The target is 5-formyltetrahydrofolate cyclo-ligase from Actinomycetes.

Target sequence: MDRKEQWRRELTAGRSATSETARANTNDALRTAVLSHLAHSGETTVCAYVPVGSEPGSLELVDGIRERGCRVLLPVVAGRQPLEWAEYTGPDSLNRAGFGLLEPNNPPLGIDAISTAELVLVPALAVDRRGVRLGKGAGYYDRSLPLASGTAELLAVVRDEELVEDLPAEEHDVRVHGVFTPSGGLIRLPR

Starting minibinder sequence: PSDGELREILKEFKEDLQFLKDLFNMVVYEAENSDPGVARQLIKDYIKEVGKYIEKYKRKLAR

Structure prediction before any mutation:
Amino acid sequence: MDRKEQWRRELTAGRSATSETARANTNDALRTAVLSHLAHSGETTVCAYVPVGSEPGSLELVDGIRERGCRVLLPVVAGRQPLEWAEYTGPDSLNRAGFGLLEPNNPPLGIDAISTAELVLVPALAVDRRGVRLGKGAGYYDRSLPLASGTAELLAVVRDEELVEDLPAEEHDVRVHGVFTPSGGLIRLPR
Amino acid sequence: PSDGELREILKEFKEDLQFLKDLFNMVVYEAENSDPGVARQLIKDYIKEVGKYIEKYKRKLAR
């Protein structure tokens, strides 16, 4: 556990040290990368998320997915349970929840709604070259990703320096298929 | 509660406790890297979440 907590501390501090201009440039590049992918891939149901605090990504990215005609599902936190999911129907459909989260005010569709998504955008502090993901530690996505369709593409969204060579891994961790980075766009990873 | 019911409560309690410990660590990391107003709100949100679990176990043990 000490290794993961050391990584989390360092990565969280690195994010908070980033200037507003660097964050804006990062988030614009990520928005472009994700929307460019969707223009060619044809996914129609996407699990996404609204970034909290210094997380890379943006509401503009999420809304851009919806504006392309995709069905967008956003997480709804239910304590220790797997995340529920609710449809995002525009910026006015979001309410404040705890821990800085914005959640849809549409009815939750249940924990299994993730199984309908062809693409799942996954928050991560870091991802390694094997697709191992380090989250913030609350375990929300660790409990939800196993419920995704076996054919869904799981793609993390990180800063350039957050695609790393090697992270501590556990045997049962769900690995991601790739990452979006500001400079590299979509980078596919071996599993 | 019966002995069987208490064993199930303890199992669930251990899982909830681990979740709250993980959430506490996340809150600490985020609060340390946030301005004072955001940090204060994160701590309040955590206290509120703990309160939900306190009420949950008060009800389970009152049977």

Every structure here is computed, and every statement about binding is drawn from those models rather than from measurement.

The first variant changes Tyr29 to Phe in the binder's first helix, and it is predicted to leave binding about the same. Tyr29 rests against the target's Arg8, whereas the phenylalanine, which lacks the hydroxyl, lies against Glu5 and Arg9. Nearby, binder Glu32 loses its salt bridge to target Arg9, and binder Asn33 loses touch with target Ser16. The hydroxyl seems dispensable, but removing it brings no advantage, so the starting design remains the current lead.

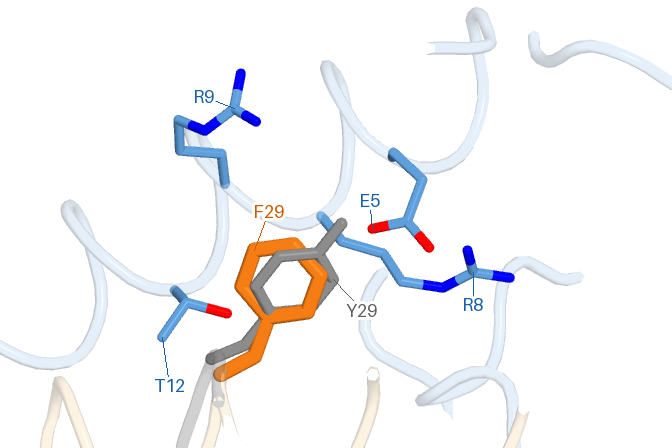
Tyr29 to Phe beside target Glu5, Arg8, Arg9 and Thr12, with the old side chain in gray, the new one in orange and target residues in blue. Each close-up shows one of several predicted models, with close polar atoms joined by dashes; the text counts only contacts that most of the models share.

In the binder's second helix, changing Leu42 to Ile is predicted to weaken binding. Leucine sits against Phe99, in a target loop, while isoleucine only grazes it. The two side chains are equal in size and similarly hydrophobic, but isoleucine branches closer to the backbone, which probably leaves less of its bulk within reach of the ring. Leu42 stays.

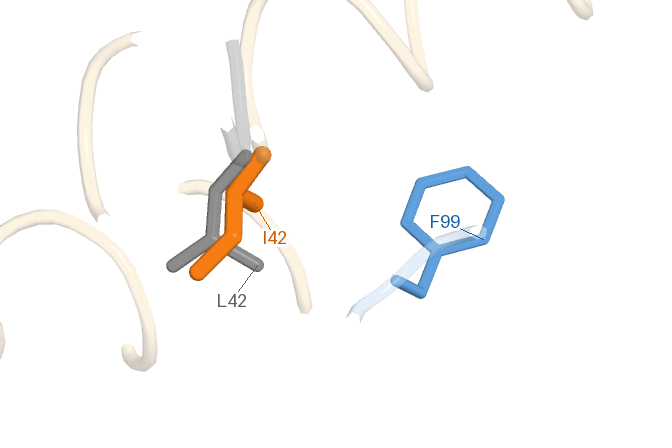
Leu42 to Ile, shown with target Phe99.

Mutating Glu49 to Arg, also in the second helix, is predicted to weaken binding sharply. The glutamate makes only glancing contact with target Gly79 and Phe99, yet with arginine the binder can no longer be placed reliably on the target. There are thus no trustworthy new contacts to examine. One possibility is that a long, positive side chain is unwelcome near the target loop that carries Arg80. The mutation is dropped.

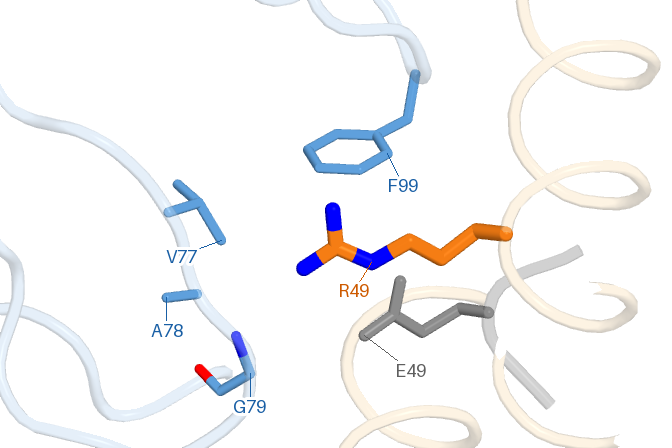
Glu49 to Arg, shown with target Val77, Ala78, Gly79 and Phe99.

A large loss of binding is predicted when Asp16, in the first helix, is changed to Tyr. The aspartate forms a salt bridge with target Arg80, and the tyrosine variant has no dependable bound arrangement. An aromatic ring can sometimes stack against arginine, but here it apparently cannot stand in for a compact, negatively charged partner. The current lead keeps Asp16.

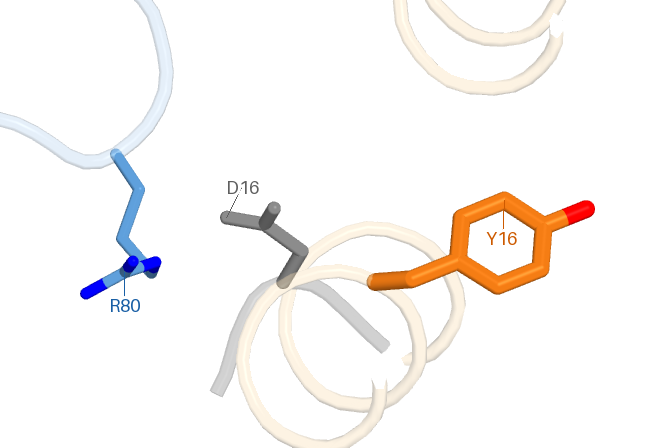
Asp16 to Tyr near target Arg80, with the variant superimposed on the earlier design's pose.

The next variant changes Asp22 to Asn in the first helix and is predicted to weaken binding. Both residues merely brush Gly137 and Ala138 in a target loop, so the contacts do not explain the difference. Because asparagine keeps nearly the same shape while giving up the charge, the result suggests that the negative charge is useful even without a salt bridge. Asp22 is retained.

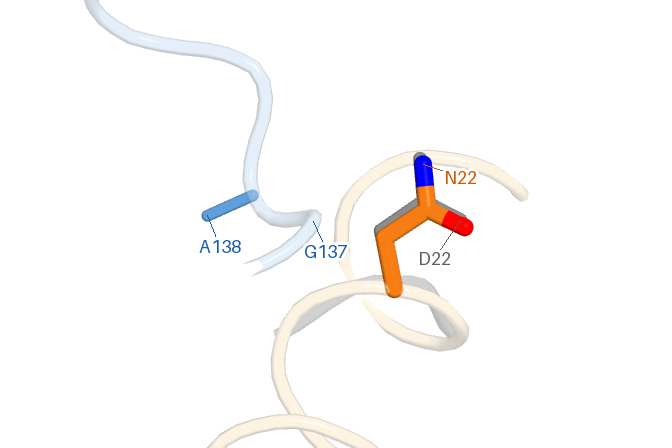
Asp22 to Asn, shown with target Gly137 and Ala138.

Changing Tyr57 to His, late in the second helix, is predicted to strengthen binding. Neither side chain makes a consistent contact with the target. Elsewhere, binder Phe19 gains contact with target Arg143, while binder Glu32 loses its salt bridge to target Arg9. The smaller ring may subtly alter how the helices settle, although the contacts do not establish a cause. This variant becomes the current lead, and His57 is carried forward.

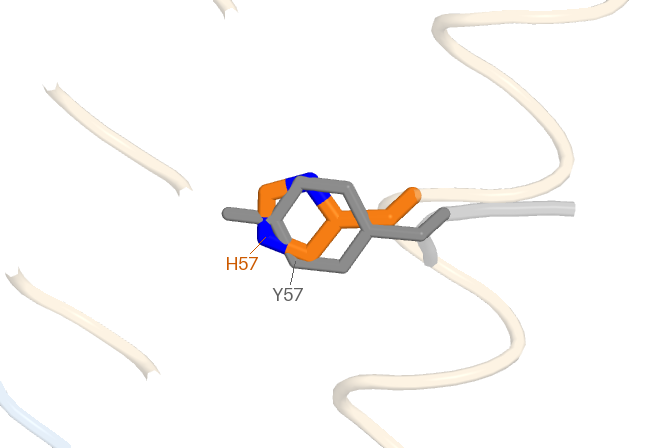
Tyr57 to His, with no target residue close enough to be drawn.

On this new background, Leu23 to Phe in the first helix is predicted to weaken binding greatly. Leu23 nestles against target Phe99, and with phenylalanine in its place the modelled complex becomes too uncertain to interpret. Both residues are hydrophobic, so the likely difficulty is shape: a broad, rigid ring may not fit the space that leucine fills. The current lead is unchanged.

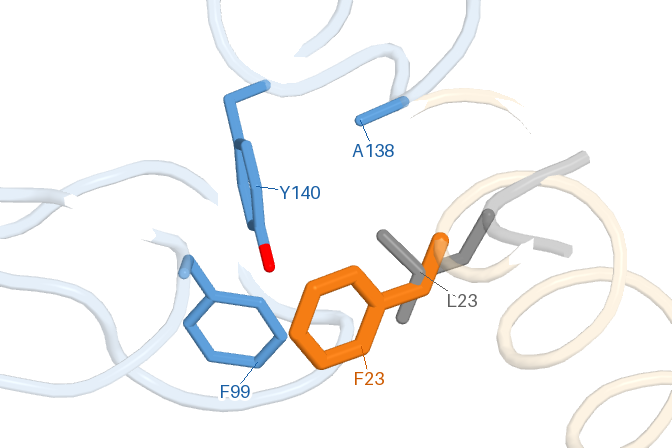
Leu23 to Phe, shown with target Phe99, Ala138 and Tyr140.

Returning to position 29, the mutation of Tyr29 to Arg is predicted to strengthen binding. Where tyrosine leans on target Arg8, arginine forms a salt bridge with Glu5, lies along Arg8, Arg9 and Thr12, and hydrogen bonds to the backbone of Lys136. Its long, flexible chain can follow the target helix while its charged tip donates hydrogen bonds, linking that helix to a separate loop. These gains appear to outweigh the cost of bringing a positive charge close to Arg8. Arg29 joins His57 in the current lead.

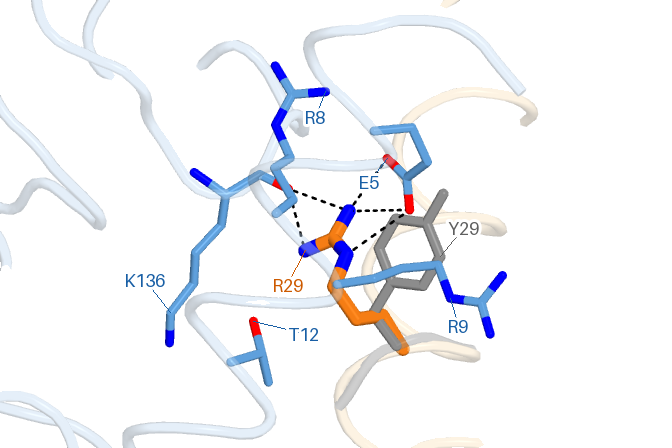
Tyr29 to Arg, shown with target Glu5, Arg8, Arg9, Thr12 and Lys136.

With Glu49 changed to Lys, binding is predicted to weaken severely. Lysine rests against target Phe99, which the glutamate only skims, and binder Tyr46 also comes into contact with that ring. The added contact therefore does not account for the outcome. Lysine and arginine both reverse the charge at position 49, which points to electrostatics as their shared problem and shows that closer contact alone is a poor guide. Glu49 stays.

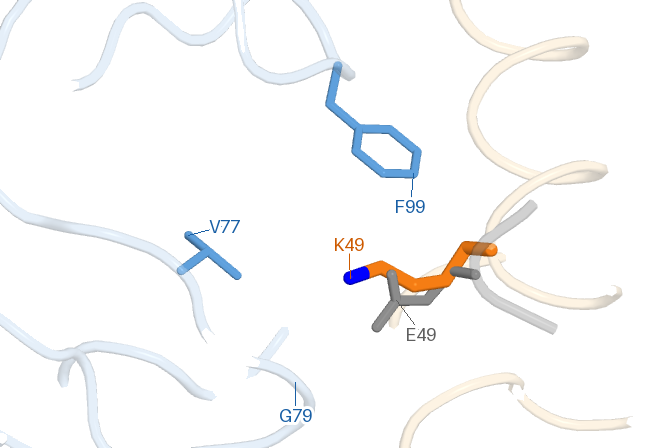
Glu49 to Lys, shown with target Val77, Gly79 and Phe99.

At the end of the first helix, Asn33 to Tyr is predicted to make little difference to binding. In the current lead, Asn33 touches target Thr12 and Ser16 and hydrogen bonds to the serine. Tyrosine gives up that bond but extends across Ala13 as well. Broader surface contact may roughly repay the lost polar interaction, and the mutation is not adopted.

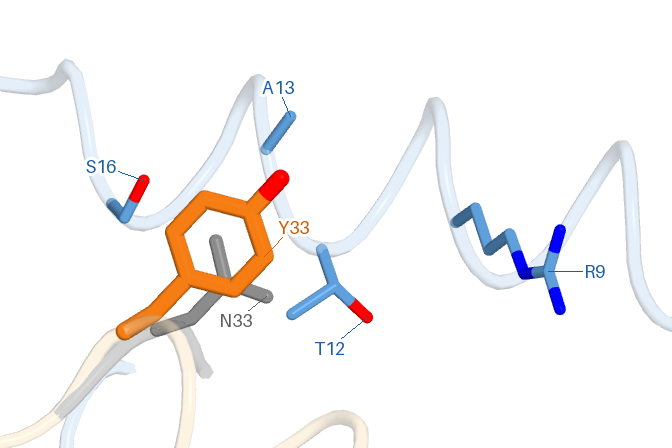
Asn33 to Tyr, shown with target Arg9, Thr12, Ala13 and Ser16.

Replacing Asp45 with Tyr in the second helix is predicted to weaken binding substantially. The aspartate fits against target Gly98 and Phe99 and hydrogen bonds to the backbone of Phe99. Tyrosine instead reaches target Tyr140 with a hydrogen bond. At the same time, binder Leu23 loses its contact with Phe99, and binder Glu30 loses its salt bridge to target Lys136. A short hydrogen bond acceptor seems to hold this loop close, whereas the large ring probably unsettles the wider interface. Asp45 is kept.

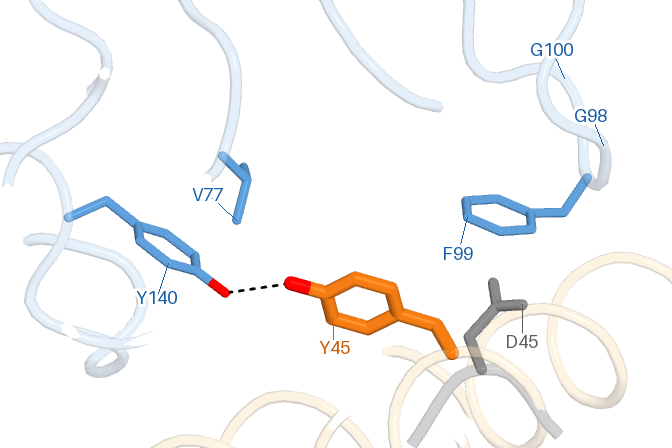
Asp45 to Tyr, shown with target Val77, Gly98, Phe99, Gly100 and Tyr140.

Binding is predicted to weaken when Arg29 is mutated to His. Histidine keeps contact with target Arg9, but the salt bridge to Glu5, the hydrogen bond to the Lys136 backbone and the contacts with Arg8 and Thr12 all disappear. Histidine is shorter and usually uncharged. Taken with tyrosine and phenylalanine, it suggests that these rings lack the reach and charge that suit arginine to this site. Arg29 remains in the current lead.

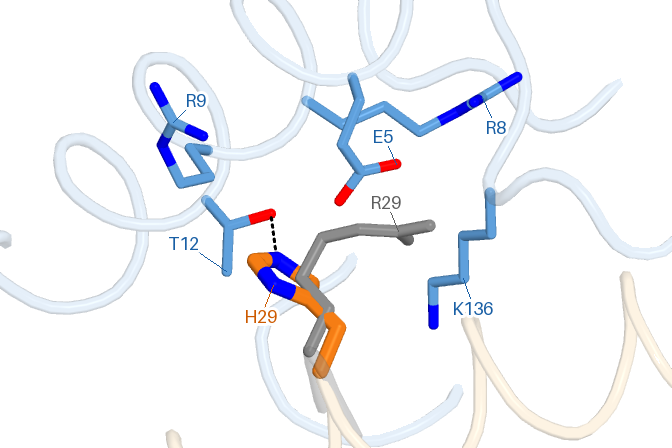
Arg29 to His, shown with target Glu5, Arg8, Arg9, Thr12 and Lys136.

Changing Pro36 to Leu, at the start of the second helix, leaves predicted binding essentially unchanged. Neither residue engages the target in a lasting way. Proline often suits the first turn of a helix, but leucine appears to be tolerated too, with no target surface for its hydrophobic side chain to use. The current lead keeps the proline.

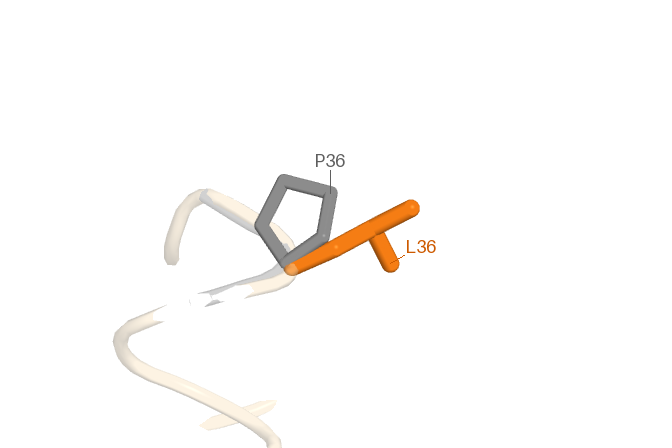
Pro36 to Leu, with no target residue near enough to appear.

The Leu23 to Tyr variant is predicted to weaken binding by a wide margin. Leucine's firm contact with target Phe99 dwindles to a slight touch. Binder Met26 moves against target Phe99 and Ala138, but binder Asp45 no longer lies against Phe99, and the salt bridge from binder Glu30 to target Lys136 is lost. Since phenylalanine also fares poorly here, aromatic bulk is a likelier cause than the hydroxyl. Leu23 stays.

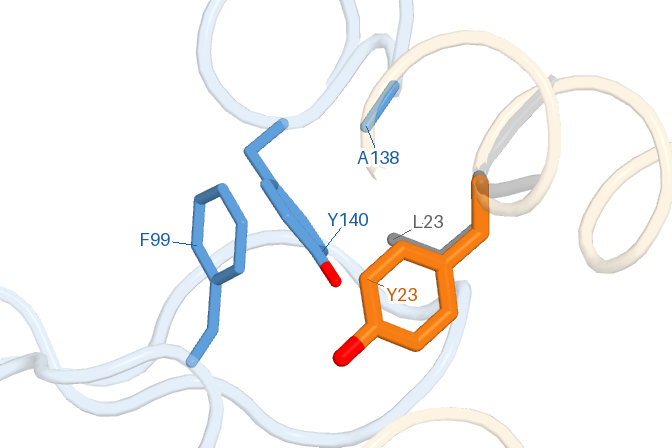
Leu23 to Tyr, shown with target Phe99, Ala138 and Tyr140.

For Asp22 to His, the prediction is a steep weakening of binding. Aspartate lightly touches target Gly137 and Ala138, and histidine lightly touches only Gly137, while binder Asp16 gains some packing against target Arg80. These small shifts do not explain so large an effect. Like asparagine, histidine removes the negative charge, and its extra bulk may add a further penalty. The mutation is discarded.

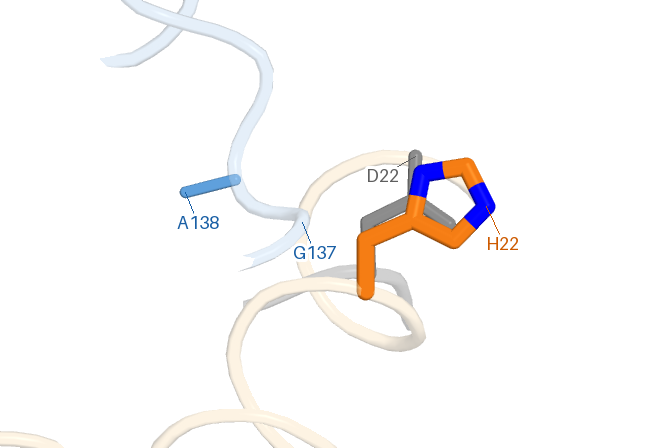
Asp22 to His, shown with target Gly137 and Ala138.

Mutating Gln41 to Glu in the second helix is predicted to have no appreciable effect on binding. Neither side chain holds a contact with the target. Although losing a negative charge seems costly at positions 22 and 49, adding one here brings no gain, so the value of charge apparently depends on where it sits. Gln41 is retained.

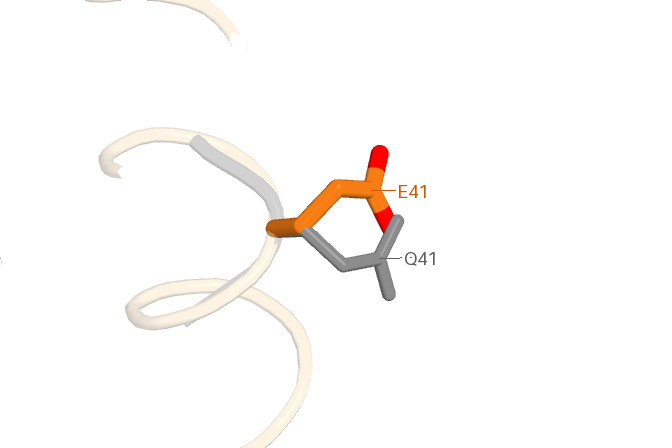
Gln41 to Glu, with no target residue within drawing range.

Asn33 to Leu is predicted to neither strengthen nor weaken binding noticeably. Leucine preserves the contacts with target Thr12 and Ser16 but cannot form asparagine's hydrogen bond to the serine. As with tyrosine, covering this patch of the target helix seems sufficient without that bond. The current lead stays as it is.

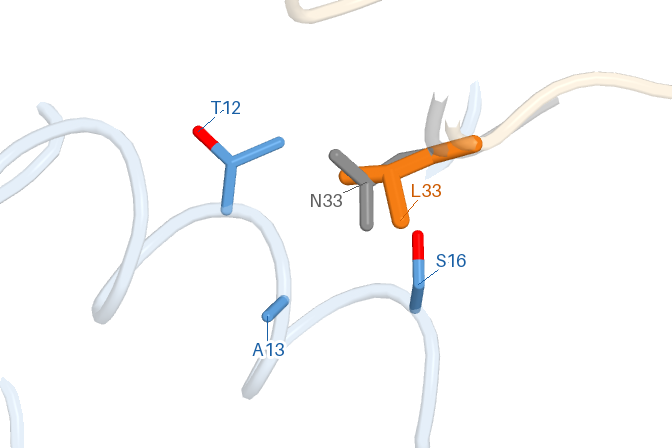
Asn33 to Leu, shown with target Thr12, Ala13 and Ser16.

Changing Asp16 to Phe is predicted to weaken binding drastically. The salt bridge with target Arg80 gives way to a marginal touch from the ring, and neighboring binder Glu15 stops packing against that arginine. Both aromatic replacements at position 16 remove the carboxylate and add bulk, which supports the inference that Arg80 is best met by a small acidic partner. Asp16 is kept.

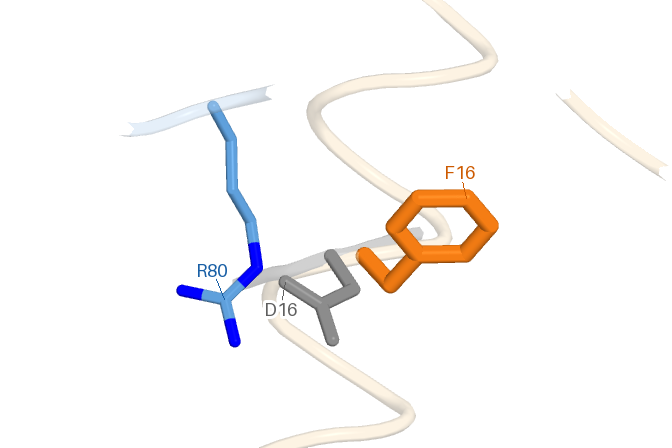
Asp16 to Phe, shown with target Arg80.

The best design overall carries two mutations, Tyr57 to His and Tyr29 to Arg. It is predicted to bind much more strongly than the starting design, and its interface is modelled with confidence.

Final minibinder sequence: PSDGELREILKEFKEDLQFLKDLFNMVVREAENSDPGVARQLIKDYIKEVGKYIEKHKRKLAR

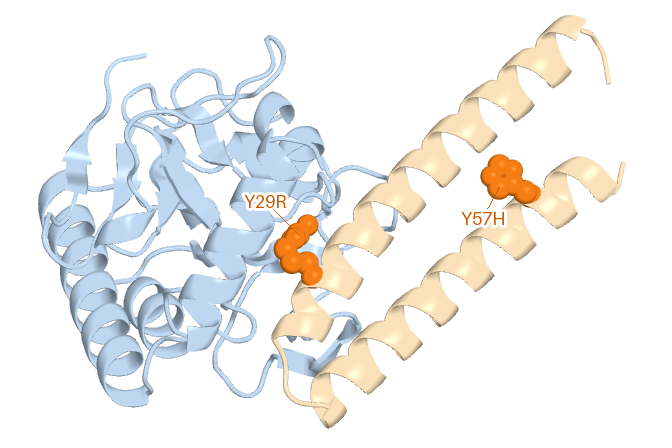
The whole final complex, with the target in pale blue, the binder in pale orange and the side chains that differ from the start as orange spheres.

The predictions favor a binder that surrounds the target's Phe99 with aliphatic side chains, namely Leu23, Val27 and Leu42, while a short Asp45 hydrogen bonds to its backbone. At target Arg80, they favor acidic partners, supplied by binder Glu15 and Asp16. In the same region, binder Phe19 lies against target Gly79, Arg80, Tyr140 and Arg143, and binder Tyr53 hydrogen bonds to the Arg80 backbone. Target Lys136 is met by the binder's hydrophobic Met26 and acidic Glu30. Of these residues, only Asp16, Leu23, Leu42 and Asp45 are tested by mutation.

At binder position 29, the models prefer arginine, which is long enough to join target Glu5 to the Lys136 backbone. They also prefer histidine to tyrosine at position 57, for reasons that remain unclear, while positions 33, 36 and 41 tolerate the replacements tried. They disfavor aromatic rings at positions 16, 23 and 45, isoleucine at 42, positive charge at 49, and replacing Asp22 with asparagine or histidine, even though the residues at 22 and 49 make only faint contact with the target.